# Reading mutations in a nanobody designed against FliT

The target is the flagellar protein FliT from Rhodocyclales.

Target sequence: MLTPEICAAMYQCYASMLTAAQNNDLEALSAHEHTLAQLRMRAVEQHTPIELNRESIETMQAQIARMLEIDAQILEYVGPLLEETRKLLSGSVKDRAVRNAYRSAEF

Starting nanobody, numbered sequentially along the chain: QVQLQESGGGLVQAGGSLRLSCVASGRISNRYSMVWFRQAPGKERKFVAAIYFGLILYAESVKGRFTISRDNAKNTVHLQMNSLKPEDTAVYYCHSRGSHSFSSYWGKGTQVTVSS

Folding the sequences together gives this model.
Amino acid sequence: MLTPEICAAMYQCYASMLTAAQNNDLEALSAHEHTLAQLRMRAVEQHTPIELNRESIETMQAQIARMLEIDAQILEYVGPLLEETRKLLSGSVKDRAVRNAYRSAEF
Amino acid sequence: QVQLQESGGGLVQAGGSLRLSCVASGRISNRYSMVWFRQAPGKERKFVAAIYFGLILYAESVKGRFTISRDNAKNTVHLQMNSLKPEDTAVYYCHSRGSHSFSSYWGKGTQVTVSS
Repeated sequence: MLTPEICAAMYQCYASMLTAAQNNDLEALSAHEHTLAQLRMRAVEQHTPIELNRESIETMQAQIARMLEIDAQILEYVGPLLEETRKLLSGSVKDRAVRNAYRSAEF
Repeated sequence: QVQLQESGGGLVQAGGSLRLSCVASGRISNRYSMVWFRQAPGKERKFVAAIYFGLILYAESVKGRFTISRDNAKNTVHLQMNSLKPEDTAVYYCHSRGSHSFSSYWGKGTQVTVSS
């Protein structure tokens, strides 16, 4: 169950991911995504019903809408960045792991 | 592995209705987010409606006119669009995230054109 606390934490995580993506900081982006995955797991495992008032629901809806926009934007930044990395690495074997990680993310 | 296909777009008069569908193929057992976006000519892609961890939410511009719903038996998400306005003219895209970090799936889009 998505609670106001988990939702707010996910929102902050997405804001940090957008900043990391805009700064081409793939290491920070990866760390924030790991945190986000843990928050998603907590939301799935949270079974206690919480009575939510209208203000809390409206706040969560606004946060979710922004998170979904940031999520779409992050892929726009990450895709070109990884493609540029592949071009720079076209003659290098060492950075094959970066390209393989990108391909593994496309189930 | 996951593919999304939108349908149901078309040309409609202002005040009319359309029902969009997004059919997902492949394995989608951990789908927590199903989202409709739209992109008007020359504009950025914008959020329209979503089902997110069971919560339903709408962009302010479509509240009260659009209804999102899910049919899990058919792996389909619908967007019922009523009281359509010319500003609703756009390509409508279905979106879902994959199970891995940074993976996402977009449909090809379906054109909605609302004439005045």

All structures and outcomes here are computed predictions, with no binding measurements behind them.

## 1. R97S and F102Y

Problem: In the starting binder, the first parent, CDR3 residue R97 forms salt bridges with target E33 and D71, while binder F102 rests against target L29, E33 and I74. What do R97S and F102Y do?

Solution: The pair is predicted to be harmful, so the parent stays. The binder shifts, S97 only grazes target R40 and D71, and Y102 keeps just target L29. Lost charge pairing and thinner packing may both contribute.

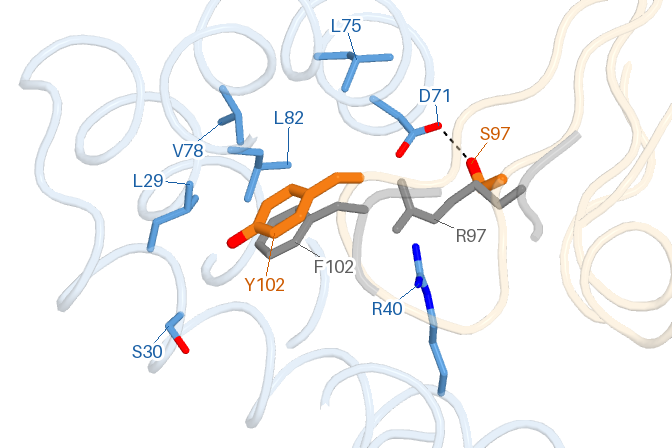
R97S and F102Y, with old side chains gray, new ones orange and target residues, including L29, R40 and D71, blue. Each close-up shows one of several predicted models, with close polar atoms joined by dashes; the text follows the consensus of the predictions, so the two can differ.

## 2. Y52A and F53M

Problem: In CDR2, binder Y52 packs against target L2, M10, I64 and L68, and binder F53 against target L2, R40 and A43. How does a mutant with Y52A and F53M fare?

Solution: These mutations are predicted to be very harmful and are dropped. No reliable bound arrangement emerges, so new contacts cannot be read. Removing neighboring aromatic rings probably leaves a largely hydrophobic patch poorly covered.

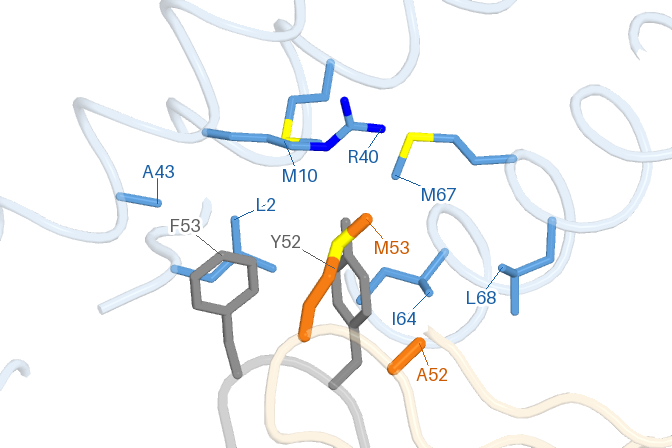
Y52A and F53M beside target L2, M10, R40, I64 and L68.

## 3. S99D and S101G

Problem: In CDR3, binder S99 has no lasting target contact, while binder S101 touches and hydrogen-bonds to target E33. What follows from S99D and S101G?

Solution: Together they are predicted to be helpful, and this mutant becomes the parent. D99 still has no steady partner, and G101 only brushes target E33. The contacts do not explain the gain, although glycine may let the loop settle differently.

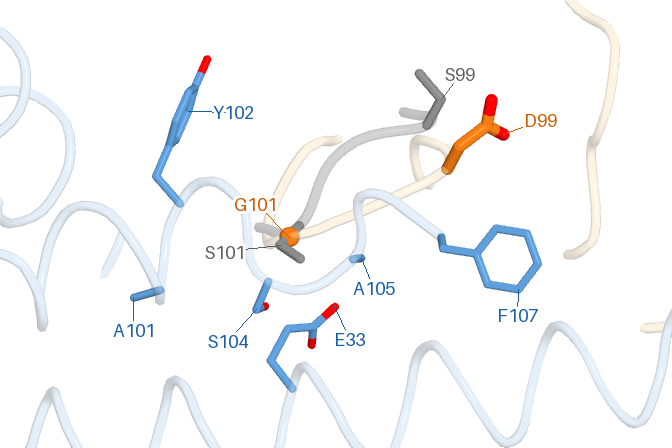
S99D and S101G with target E33, A101, Y102 and F107.

## 4. H95Y and F102Q

Problem: Binder H95 in CDR3 lightly touches target D71 and L75. Binder F102 now lies against target M17, L29, E33, I74, L75 and L82. What is the effect of H95Y with F102Q?

Solution: The effect is predicted to be very harmful, and the parent stands. Y95 packs against and hydrogen-bonds to target D71, but the binder moves and Q102 finds no stable contact. The new bond apparently cannot offset the lost hydrophobic packing, though the larger Y95 could itself be disruptive.

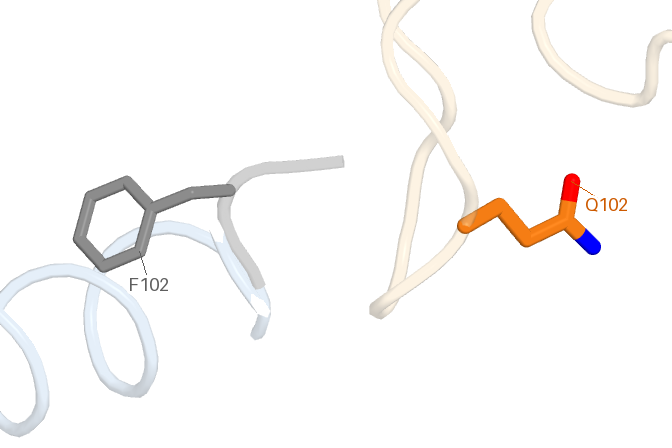
F102Q, with the old binder overlaid on the new pose and no target residue near enough to draw.

## 5. Y52L and L55W

Problem: Binder Y52 covers target L2, M10, I64 and L68, and its CDR2 neighbor L55 touches target M60. How do Y52L and L55W compare with the parent?

Solution: Predicted to be very harmful, they are not kept. Binder L52 reaches only target I64, while W55 meets target L52, M60 and I64. The backbone hydrogen bond from binder I56 to target Q61 also disappears. Extra bulk at 55 seems a poor substitute for the ring at 52.

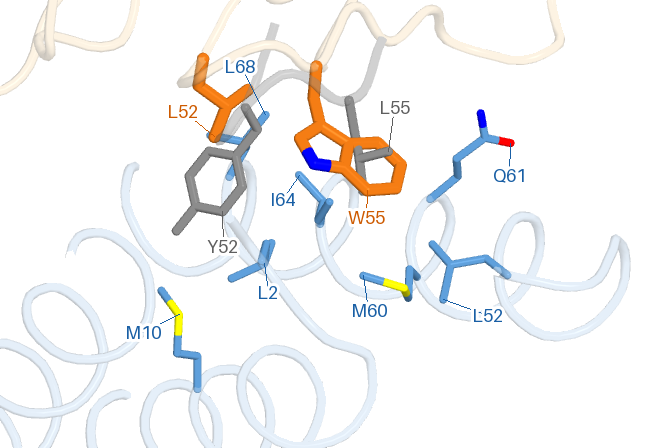
Y52L and L55W among target L2, M10, L52, M60 and I64.

## 6. I56L and L57V

Problem: In CDR2, binder I56 bonds through its backbone to target Q61, and binder L57 sits against target Q61, I64 and A65. What happens with I56L and L57V?

Solution: This combination is predicted to be helpful, and both mutations pass into the new parent. L56 and V57 preserve those contacts, and binder F53 adds target V44. The reshaped aliphatic side chains may seat the loop better, but neither can be credited alone.

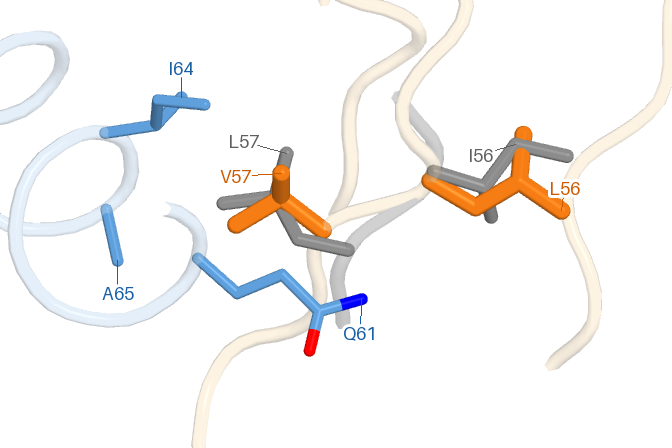
I56L and L57V next to target Q61, I64 and A65.

## 7. Y32R and R97F

Problem: Binder Y32 in CDR1 packs against and hydrogen-bonds to target R40. Binder R97, also near that positive charge, forms a salt bridge with target D71 and touches target L75. What do Y32R and R97F bring?

Solution: The swap is predicted to be harmful and is discarded. R32 has no steady contact, perhaps because target R40 repels it. F97 packs against target R40 and L68, and binder H95 gains a hydrogen bond to target D71, but these seem not to repay the lost interactions.

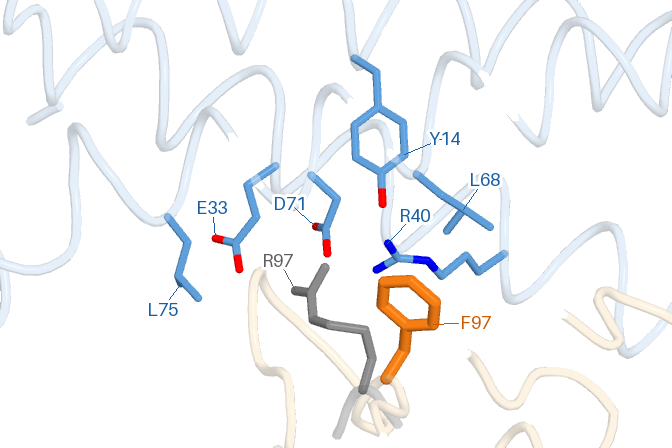
R97F with target R40, L68, D71 and L75.

## 8. H100D and F102S

Problem: Binder H100 in CDR3 has no stable partner, whereas binder F102 contacts target M17, L29, E33, I74, L75 and V78. How does the design respond to H100D and F102S?

Solution: The pair is predicted to be harmless, about level with the parent, which is retained. In a shifted pose, S102 hydrogen-bonds to target E33, D100 skims target A37 and M41, and the backbone of binder G101 bonds to target R40 as binder Y32 loses its bond there. New polar contacts may compensate for the missing ring.

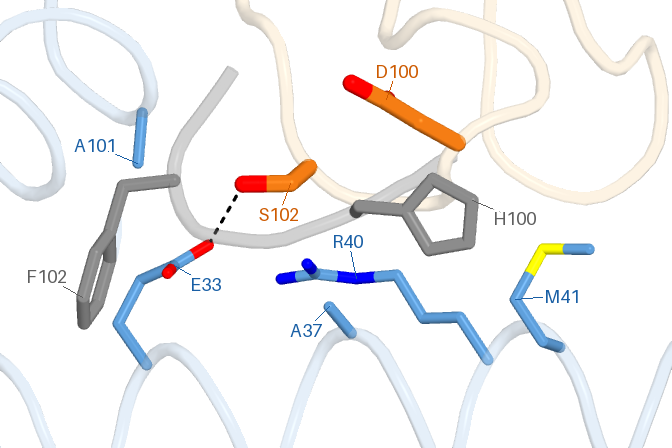
H100D and F102S near target E33, A37, R40 and M41, with the old binder overlaid on the new pose.

## 9. Y32D and S104T

Problem: Binder Y32 holds target R40 by packing and a hydrogen bond, and binder S104 in CDR3 just reaches target L75. What results from Y32D and S104T?

Solution: The result is predicted to be harmful, leaving the parent in place. Neither D32 nor T104 makes a lasting contact. Although aspartate complements the charge of target R40, it is probably too short to reach where tyrosine does.

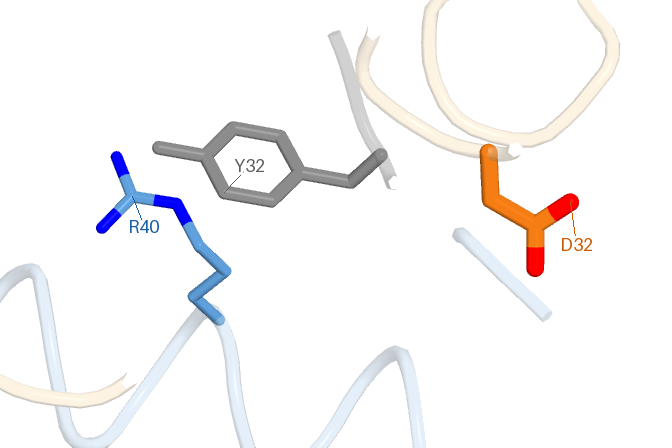
Y32D and target R40.

## 10. F53Q and G101Y

Problem: Binder F53 nestles among target L2, M10, R40, A43 and V44, while binder G101 grazes target E33 and E106. Where do F53Q and G101Y leave the design?

Solution: They are predicted to be very harmful and go no further. Y101 packs widely, including against target M17, L29 and I74, and hydrogen-bonds to target E33 and D71. However, the pose changes, Q53 makes only faint contacts, and binder Y32 leaves target R40. Losing the CDR2 ring may be costly, and Y101 may compete for the surface that binder F102 occupies in the parent.

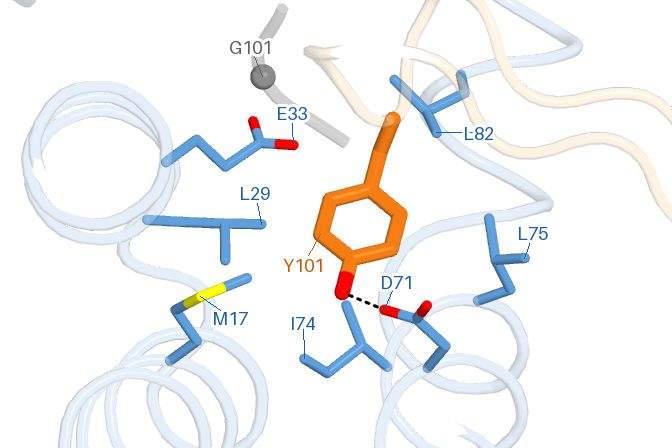
G101Y amid target M17, L29, E33, D71 and I74, with the old binder overlaid on the new pose.

## 11. V57T and F102R

Problem: Binder V57 touches target Q61, I64 and A65, and binder F102 covers the patch around target M17, L29 and I74. What is expected of V57T with F102R?

Solution: This mutant's changes are predicted to be harmful, so neither is adopted. T57 hydrogen-bonds to the backbone of target Q61 but loses target A65. The binder repositions, and R102 merely brushes target H34, A37, N100 and A101. A charged side chain likely suits the mostly nonpolar patch poorly.

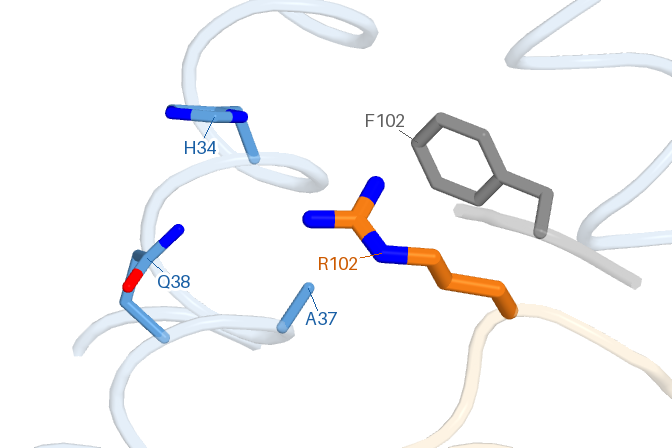
F102R by target H34, A37 and Q38, with the old binder overlaid on the new pose.

## 12. L56A and F102H

Problem: Binder L56 makes a backbone hydrogen bond to target Q61, and binder F102 occupies the patch around target L29 and I74. How do L56A and F102H perform?

Solution: The parent is kept, as the pair is predicted to be harmful. A56 retains the bond, which needs no particular side chain. H102 leaves the patch in an altered pose, pairing backbone to backbone with target A101. The smaller, more polar ring is a plausible cause, though alanine may also affect CDR2.

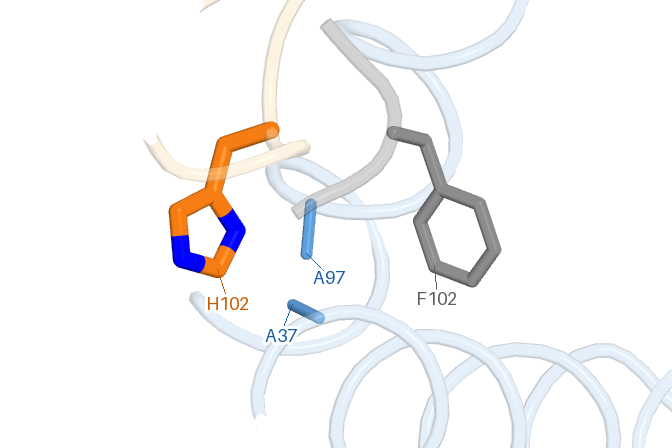
F102H with target A37 and A97, the old binder overlaid on the new pose.

## 13. V57Y and R97Y

Problem: Binder V57 lies against target Q61, I64 and A65, while binder R97 pairs with target D71 and touches target L75. What comes of V57Y and R97Y?

Solution: The tyrosines are predicted to be very harmful and are set aside. Y97 hydrogen-bonds to target Y14 and D71 and leans on target R40, while Y57 loses target A65. As the pose shifts, binder L55 leaves target M60 and I64. Neutral hydrogen bonds may not replace a salt bridge, and bulk at 57 may displace CDR2.

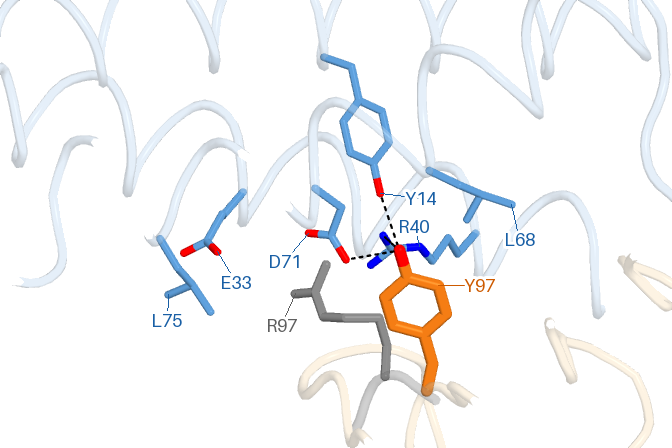
R97Y surrounded by target Y14, R40, D71 and L75.

## 14. Y32I and Y52I

Problem: Binder Y32 engages target R40, and binder Y52 contacts target L2, I64 and L68. What difference do Y32I and Y52I make?

Solution: The isoleucines are predicted to be harmful, and the parent carries on. I32 has no steady partner, I52 keeps only target I64, and binder F53 loses target M10 and V44. Hydrophobicity alone appears insufficient without the reach of the rings.

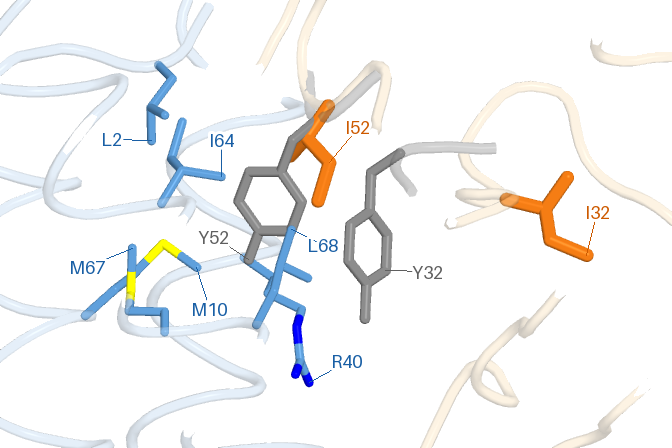
Y32I and Y52I alongside target L2, R40, I64 and L68.

## 15. Y52I and G101Q

Problem: Binder Y52 spans target L2, I64 and L68, while binder G101 hardly meets target E33 and E106. What if Y52I is paired with G101Q?

Solution: This pairing is predicted to be harmful and is not carried forward. Q101 packs against target E33 and F107, bonding to the latter's backbone. Yet I52 only skims target I64 and L68, and binder Y32 loses target R40. Those losses probably outweigh the added CDR3 contacts.

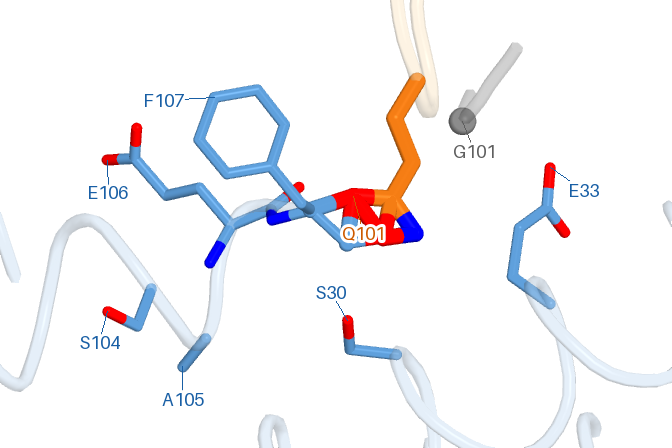
G101Q near target E33, E106 and F107.

## 16. Y52F and F53H

Problem: Binder Y52 rests on target L2, I64 and L68, and binder F53 on target L2, M10, R40, A43 and V44. How do Y52F and F53H turn out?

Solution: Jointly they are predicted to be harmful, so the parent remains. F52 keeps its partners and adds target M10 and M67, but H53 holds only target L2, and binder Y32 loses its hydrogen bond to target R40. The contacts point toward histidine as the liability, although Y52F is never tested alone.

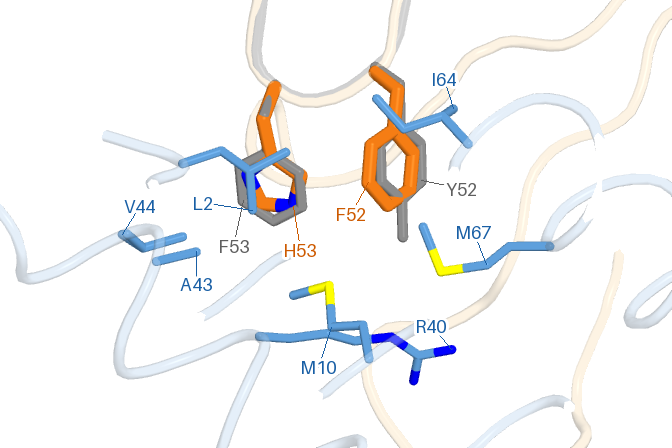
Y52F and F53H with target L2, M10, R40, V44 and M67.

## What this target wants from a binder

The best design is mutant 6, which carries I56L, L57V, S99D and S101G. Together these are predicted to be very helpful relative to the start, and the interface is modelled with confidence.

Final sequence: QVQLQESGGGLVQAGGSLRLSCVASGRISNRYSMVWFRQAPGKERKFVAAIYFGLLVYAESVKGRFTISRDNAKNTVHLQMNSLKPEDTAVYYCHSRGDHGFSSYWGKGTQVTVSS

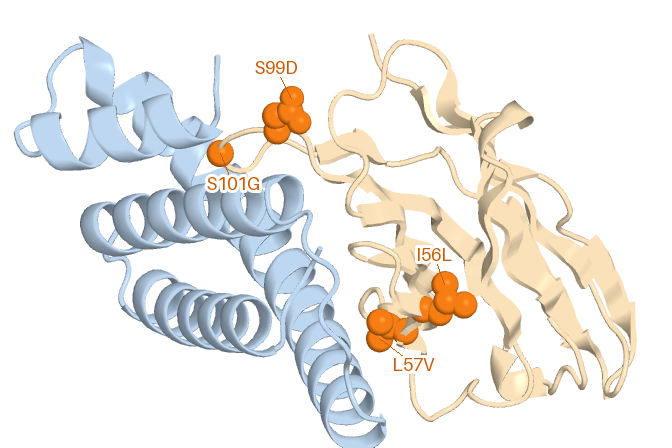
The whole final complex, with the target pale blue, the binder pale orange and side chains that differ from the start as orange spheres.

The predictions favor large aromatic rings at binder positions 52 and 53, covering the surface around target L2, M10, V44, I64 and L68. Nearby, they favor modest aliphatic residues: binder L55 and V57 pack along the helix bearing target I64, and L56 bonds through its backbone to target Q61. Binder V35, F37 and F47 also meet that helix but are never varied.

The favored polar contacts are binder Y32 with target R40 and binder R97 with target D71. Every mutant replacing either is predicted to be worse, though always alongside another mutation. At binder position 102, phenylalanine suits the patch around target M17, L29 and I74, while serine paired with H100D is a comparable alternative in a different pose.

The predictions argue against shrinking the rings at binder 52 and 53, removing the tyrosine at 32 or the charge at 97, and placing glutamine, arginine or histidine at 102. Bulky additions at binder 55, 57 and 101 also fare poorly in the pairs tried. Overall, they favor small adjustments that preserve the existing anchors over new contacts gained at the anchors' expense.